The target is bacterial methylglyoxal synthase.

Target sequence: MNIALVAHDNCKKDLVRWAREHVNELKGHRLTCTGTTGRLIDAALRELLGDESPSTPVECLKSGPLGGDQQMGSRIAEGRIDALIFFWDPMLAQPHDVDVKALLRISNLYNIPTACNVATANCLVSSPAFLQEHPQSTYDFSEYTERSLS

Starting minibinder: STLVEDVLEIRKEMMRYNIEGGGHDYFALADEVREIADRFGVDYEFLLENAMDWVYDSGPSNFRSYEEFERWFDRQYDEIRDSVEFFVEFLQSQ

This is the structural model for those sequences.
């Protein structure tokens, strides 16, 4: 699977700690991150795995200011992300949190497993269903693609 | 000054530029970040990107003024400093 790991800056420490604690659940998957998160995660996992480290490094998309959130959203829409772990800060003003809304909306539209906190991320990677394929969308798009516009 | 203190100051100054300049001047302090990176022997691009990420994630539009931001920063100081210490420890281990 390809698992997206994304965090706001004040949540990156928690995400890296979570990734270290779940190295065995993560090591068999491709990991895709935005911004500096990818270097932090890759280094943390390689430290734990040593010689067992995967040859493929964590894929690092652009930072948010440079369009990384749009890159991630595009990959979700293309079916190239199978799960999203996105630790975001609820104490930031929510009406101005466009990257959070956009990423969560597209993930919900395409029905990928999503965790936005440690408790949910723990449940997700511990579930037998985590390794199962999910329908990429629960919506029938034929109404949008077959509808005649006049 | 320590690298931690310099990172905290760069974050505050970059936020000021983004609040008072009305936008997205994430590169405003690039020369100063390069001087800090050279002084401490650390990766310039990673240091700059971390500051840009933090400012972007905090959202300059969430603050009506730099004074409002400073009040928020002071209330969150322990958490912000802890995050910076984590980042600096990583950066200096590279």

All structures and binding effects described here are computed predictions, not measurements.

The first variant is E49Y/N50K. In the binder's third helix, Glu49 lies against target Gly35, Thr36 and Ser63, while Asn50 only grazes target Asp9 and Thr36. The result is a far poorer predicted binder than the start. It has no reliable bound position, so its contacts cannot be read, and neither substitution can be singled out.

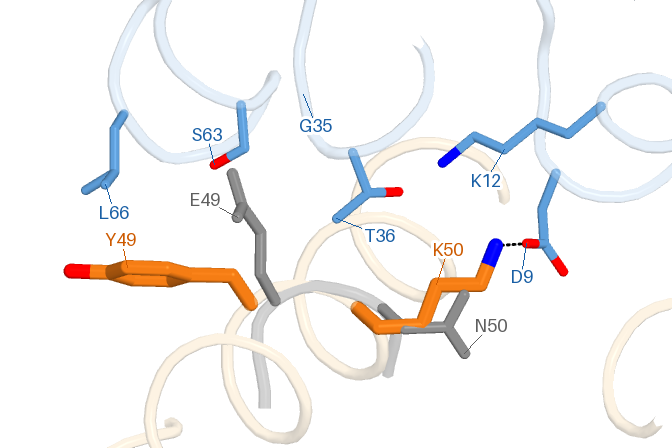
E49Y/N50K near target Asp9, Gly35, Thr36 and Ser63, with old side chains in gray, new ones in orange and target residues in blue. Each close-up shows one of several predicted models, with close polar atoms joined by dashes; the text follows the consensus of the predictions, so the two can differ.

R11M/M52Y/F86E alters three binder helices. Arg11 forms a salt bridge with target Asp9, Met52 rests on target Pro65 and Leu66, and Phe86 meets target Lys13 and Val16. The modelled interface deteriorates sharply, leaving no dependable placement. Removing a charge pair and putting a carboxylate at a hydrophobic contact are both plausible causes.

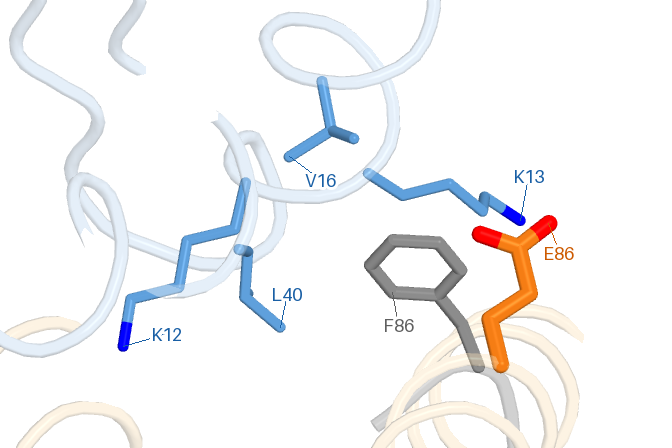
F86E beside target Lys12, Lys13, Val16 and Leu40.

D53F replaces a third-helix aspartate that pairs with target Lys12 and hydrogen bonds to the side chain and backbone of target Thr36. This variant is a poorer predicted binder. The ring settles against target Pro65 and Leu66, which binder Met52 no longer reaches. Although binder Glu49 and Asn50 pick up hydrogen bonds to target Thr36, these probably do not make up for the lost acid.

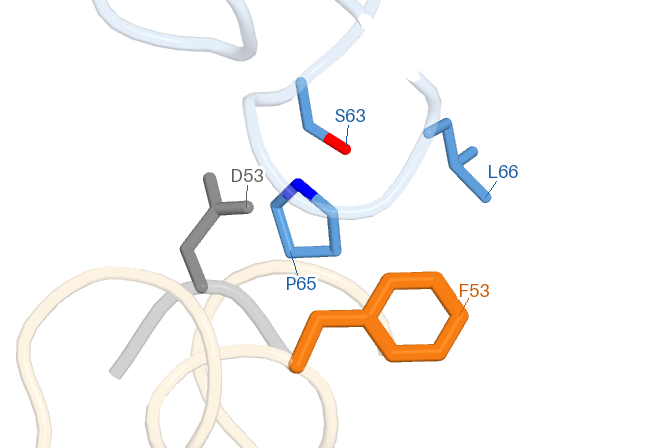
D53F with target Ser63, Pro65 and Leu66, the old binder superimposed on the new pose.

In D43Y/D82Q/S83H, all three original binder residues make polar contacts. Loop residue Asp43 pairs with target Arg39, and in the fourth helix Asp82 pairs with target Lys13 and Ser83 hydrogen bonds to target Asp9. Predicted binding is much poorer, and no convincing complex forms. The lost salt bridges could be responsible, as could crowding where histidine replaces a small serine.

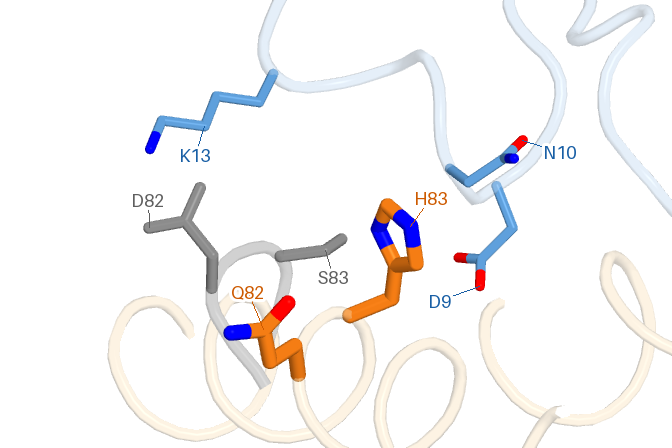
D82Q/S83H next to target Asp9, Asn10 and Lys13.

M52A/D53E shortens the binder side chain lying on target Pro65 and Leu66 and lengthens the acid bound to target Lys12 and Thr36. The modelled interface improves, making this the best design so far, and both substitutions carry forward. Binder Glu53 keeps the salt bridge and hydrogen bonds while also fitting against target Gly35, Thr36 and Ser63, whereas Ala52 hardly reaches the target. The extra methylene may seat the acid better, though its effect is not separated from that of M52A.

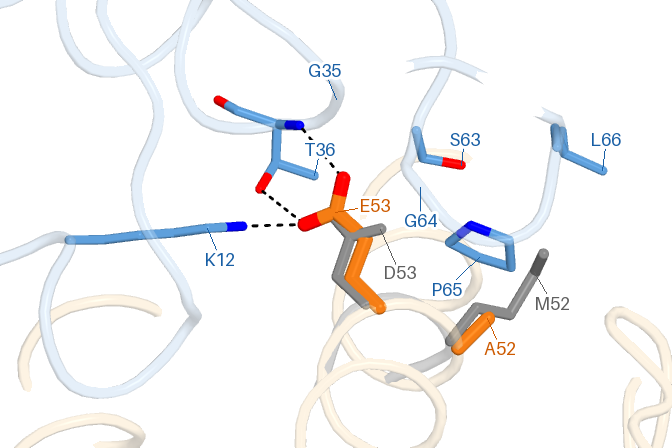
M52A/D53E among target Lys12, Gly35, Thr36, Ser63, Pro65 and Leu66.

On that background comes H24Y/E49M/F86V. Binder His24 sits in a loop without a steady partner, Glu49 lies by target Thr36 and Ser63, and Phe86 covers target Lys13 and Val16. The variant is a far poorer predicted binder. Binder Met49 still touches the target, but neither Tyr24 nor Val86 holds a contact. Valine is probably too short to replace the ring, and losing the charge at position 49 may add to the cost.

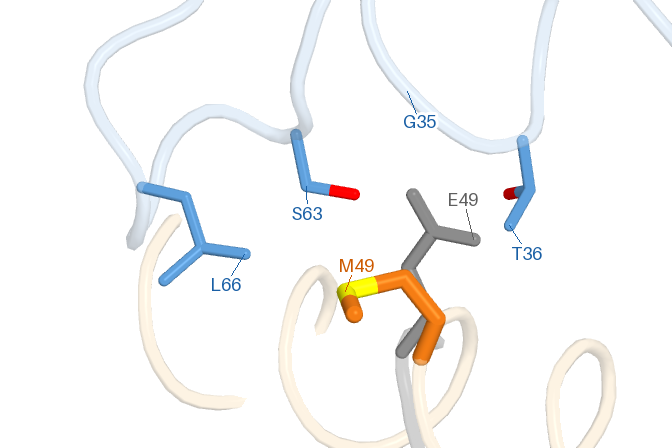
E49M with target Gly35, Thr36, Ser63 and Leu66.

Y26I/F46L/F90E exchanges three binder aromatics: loop residue Tyr26 on target Pro65 and Leu66, third-helix Phe46 on target Thr36 and Arg39, and fourth-helix Phe90 on target Arg39, Leu40 and Ala43. Here the modelled interface deteriorates greatly. Leu46 keeps the same partners, but Ile26 only brushes target Pro65, and Glu90 gives up its patch for a salt bridge with target Arg20. The new charge pair seems a poor trade for the lost nonpolar contact.

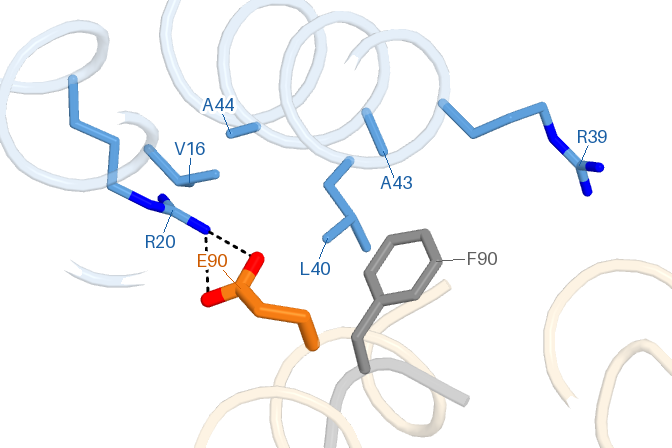
F90E with target Arg20, Arg39, Leu40 and Ala43.

F46L alone changes just the binder ring that lies against target Thr36 and Arg39. It gives a better predicted binder and is kept. Binder Leu46 stays on target Arg39 and binder Phe86 now reaches target Leu40, although the salt bridge from binder Asp43 disappears. A smaller side chain may let the neighboring helix settle. This also points to Y26I, F90E or both as the trouble in the previous variant.

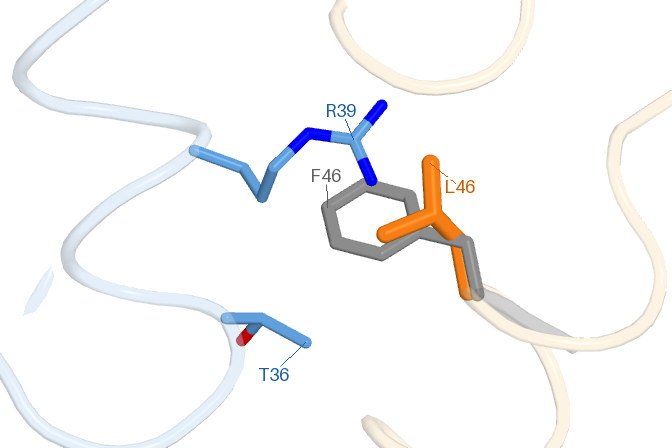
F46L beside target Thr36 and Arg39.

Next is D57Q/F90I. Binder Asp57, in the third helix, touches target His8 and hydrogen bonds to the backbone of target Asp9, close to the like charge of target Asp99. Binder Phe90 spans target Arg39, Leu40 and Ala43. Against the best design so far, this is a much poorer predicted binder. Gln57 preserves the His8 and Asp9 contacts on the target, but Ile90 reaches only target Leu40, and binder Glu53 loses its bond to the target Thr36 backbone. Reduced coverage at position 90 is a likely contributor, though D57Q cannot be cleared.

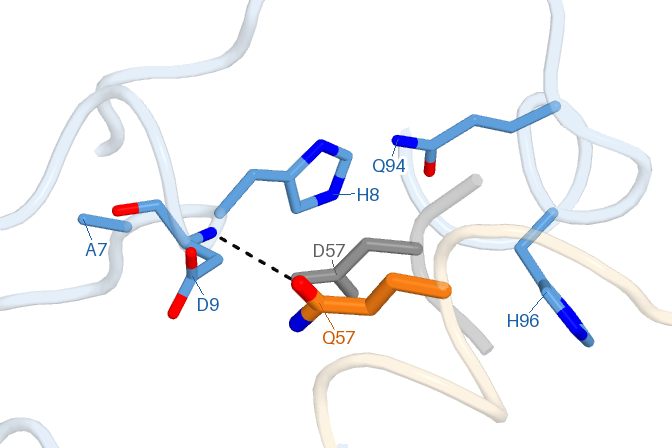
D57Q near target His8, Asp9, Gln94 and His96.

Y56N/F86Q puts amides in place of binder Tyr56, which lies over target Gly64 and Pro65, and binder Phe86, which contacts target Lys13, Val16 and Leu40. The modelled interface deteriorates severely, with no trustworthy docking arrangement. Small polar groups presumably cannot bury these surfaces as the rings do, but the share of each substitution is unknown.

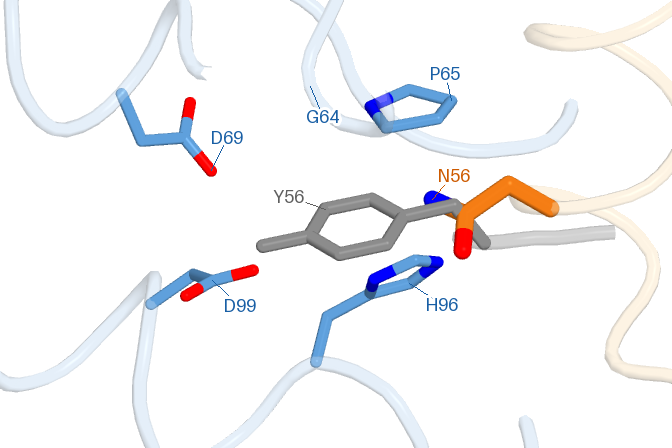
Y56N with target Gly64, Pro65, Asp69 and Asp99.

F27Y/E49D adds a hydroxyl to a binder loop ring touching target Leu66 and shortens the acid beside target Gly35, Thr36 and Ser63. Predicted binding is about the same, and neither substitution is kept. Binder Tyr27 hydrogen bonds to target Ser63 and contacts Pro65 and Leu66 there, while binder Asp49 nearly loses touch with the target. A gain and a loss may be cancelling.

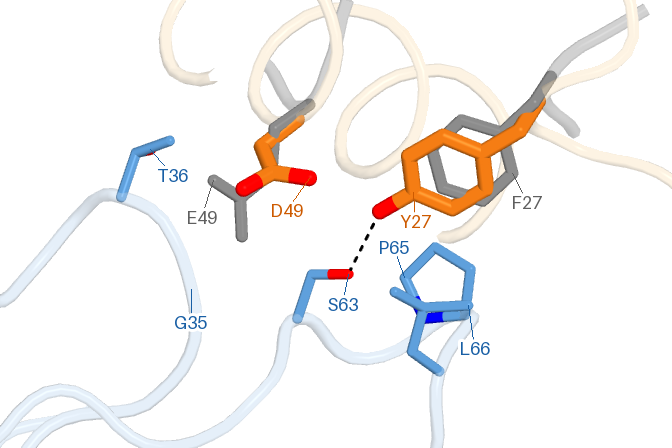
F27Y/E49D with target Gly35, Thr36, Ser63, Pro65 and Leu66.

F63M changes a binder loop residue that has no lasting target contact. The modelled interface is essentially unchanged in quality, so the phenylalanine stays. Methionine finds no partner either, and the loss of the contact between binder Asn62 and target Ala93 appears to matter little.

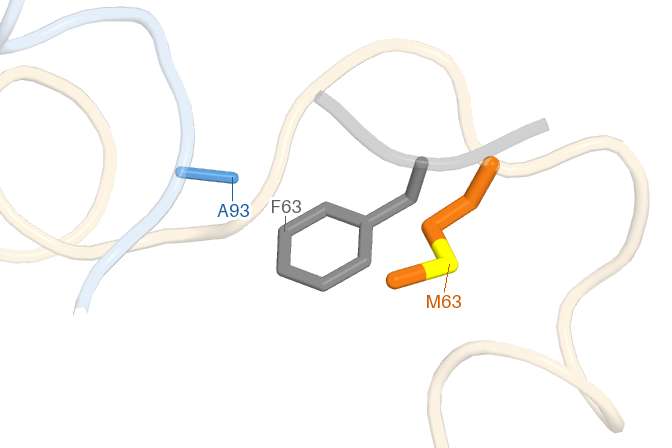
F63M near target Ala93.

E53R reverses the charge of the binder glutamate that pairs with target Lys12 and hydrogen bonds to target Thr36. It makes a far poorer predicted binder, without a credible bound position. A long cation would probably repel that lysine and cannot accept the same hydrogen bonds. Together with D53F, this suggests that the site needs an acid.

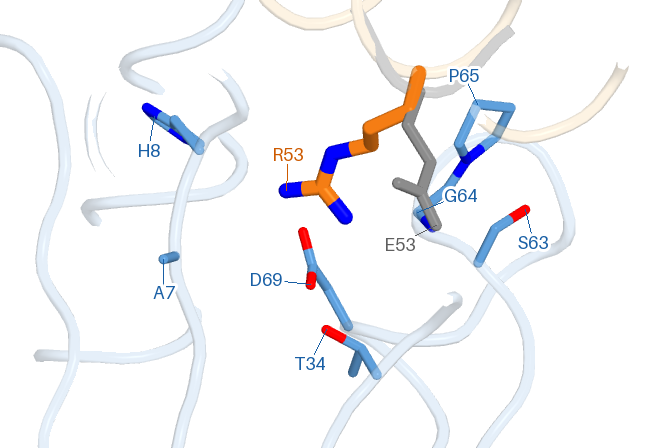
E53R with target His8, Thr34, Ser63, Pro65 and Asp69.

E79R reverses a charge in the binder's fourth helix, where Glu79 only skims target Asn10. The modelled interface improves, and the substitution joins the best design so far. Arg79 forms a salt bridge with target Asp89 and lies against target Met91, while binder Ser83 gains a hydrogen bond to the target Asp9 backbone. The likely benefit is that a nearly idle position now complements an acidic target loop.

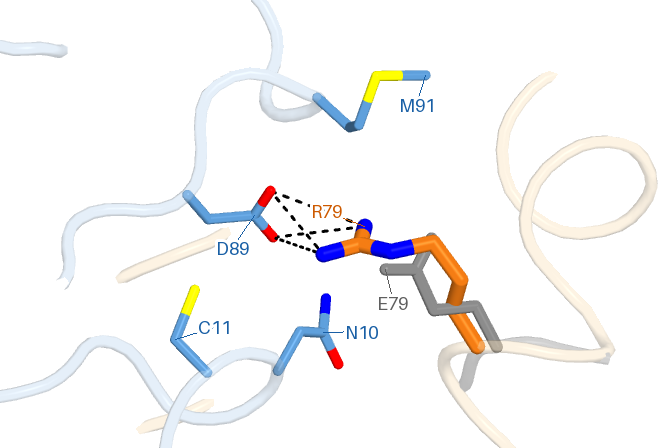
E79R with target Asn10, Cys11, Asp89 and Met91.

A51N/S58V/F63L involves binder Ala51 and Ser58 in the third helix and Phe63 in the following loop. Only Ser58 has even a light contact, with target Leu92. This variant is a better predicted binder, and all three substitutions carry forward. Asn51 has no steady partner, Val58 still just grazes target Leu92, and Leu63 brushes target Ala93 and Gln94. Elsewhere, binder Asp57 reaches target Leu92 and binder Glu68 hydrogen bonds to target Gln94. The direct contacts explain little, so the effect may be an indirect adjustment of fit.

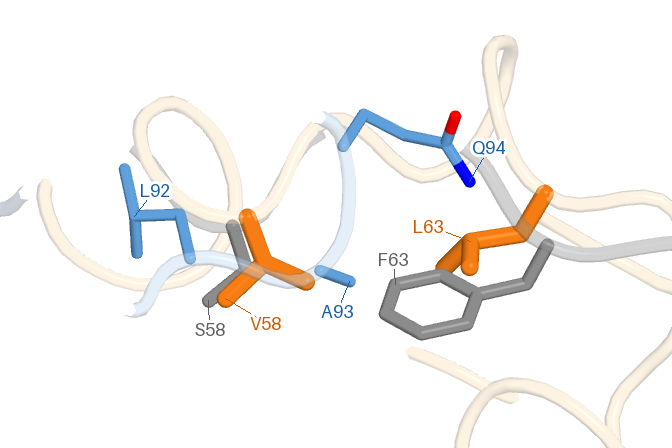
S58V/F63L beside target Leu92, Ala93 and Gln94.

W54Y swaps the third-helix tryptophan resting on target Asp9 for a smaller aromatic. Predicted binding holds about level, and tryptophan is retained. Binder Tyr54 makes only marginal contact with that aspartate, while binder Ser83 gains contact with target Asn10, so the full indole does not seem essential.

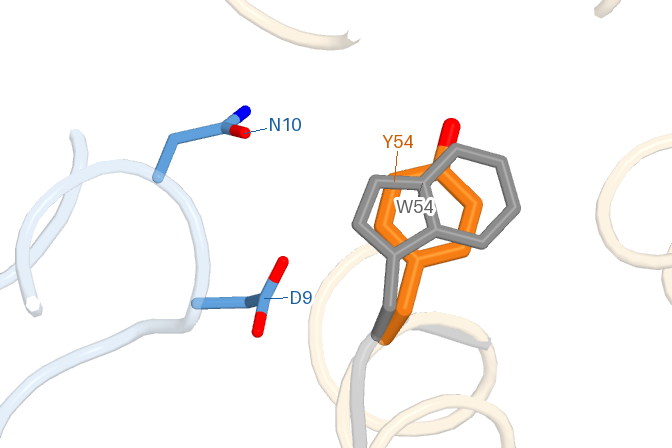
W54Y next to target Asp9 and Asn10.

D57R replaces the binder aspartate that touches target His8 and Leu92 and accepts a hydrogen bond from the target Asp9 backbone. The modelled interface deteriorates. Arg57 makes salt bridges with target Asp69 and Asp99, but the backbone bond and the target Leu92 contact go, as does the bond from binder Asn50 to target Asp9. The close fit of a short side chain apparently counts for more here than added charge pairs.

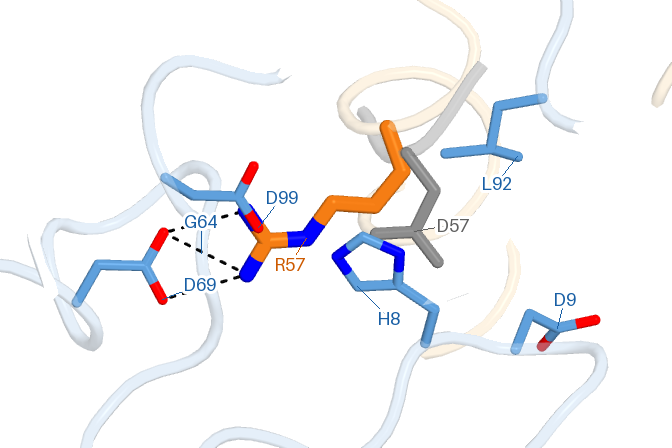
D57R among target His8, Asp9, Asp69, Leu92 and Asp99.

The best design overall carries F46L/A51N/M52A/D53E/S58V/F63L/E79R and is a far better predicted binder than the start.

Its sequence: STLVEDVLEIRKEMMRYNIEGGGHDYFALADEVREIADRFGVDYELLLENNAEWVYDVGPSNLRSYEEFERWFDRQYDRIRDSVEFFVEFLQSQ

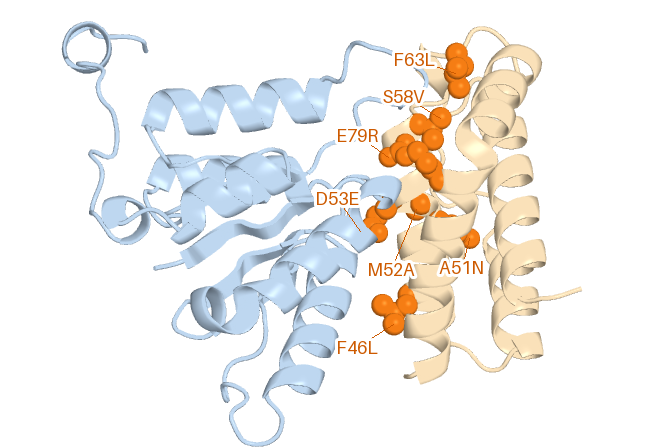
The final complex, with the target in pale blue, the binder in pale orange and side chains that differ from the start as orange spheres.

For this target, the predictions favor a polar center flanked by aromatic rings, carried mainly on the binder's third and fourth helices. The clearest preference is an acid at binder position 53, glutamate in the best design, facing target Lys12 and Thr36. Binder position 57 does best with a short acceptor for the target Asp9 backbone, position 79 with arginine for target Asp89, and position 46 with leucine rather than phenylalanine against target Arg39.

Other preferences rest on combined substitutions and are less certain. The favored designs keep binder Phe86 and Phe90 over target Val16, Leu40 and Ala43, and binder Tyr26 and Tyr56 around target Pro65. They also keep binder Arg11 and Ser83 on target Asp9, binder Asp82 on target Lys13, and binder Glu49 by target Ser63. The predictions argue against an aromatic or a cation at position 53, against arginine at 57, and against smaller or polar replacements for the rings at 86 and 90. A new salt bridge looks useful where it adds to the existing contacts, and unhelpful where it displaces them.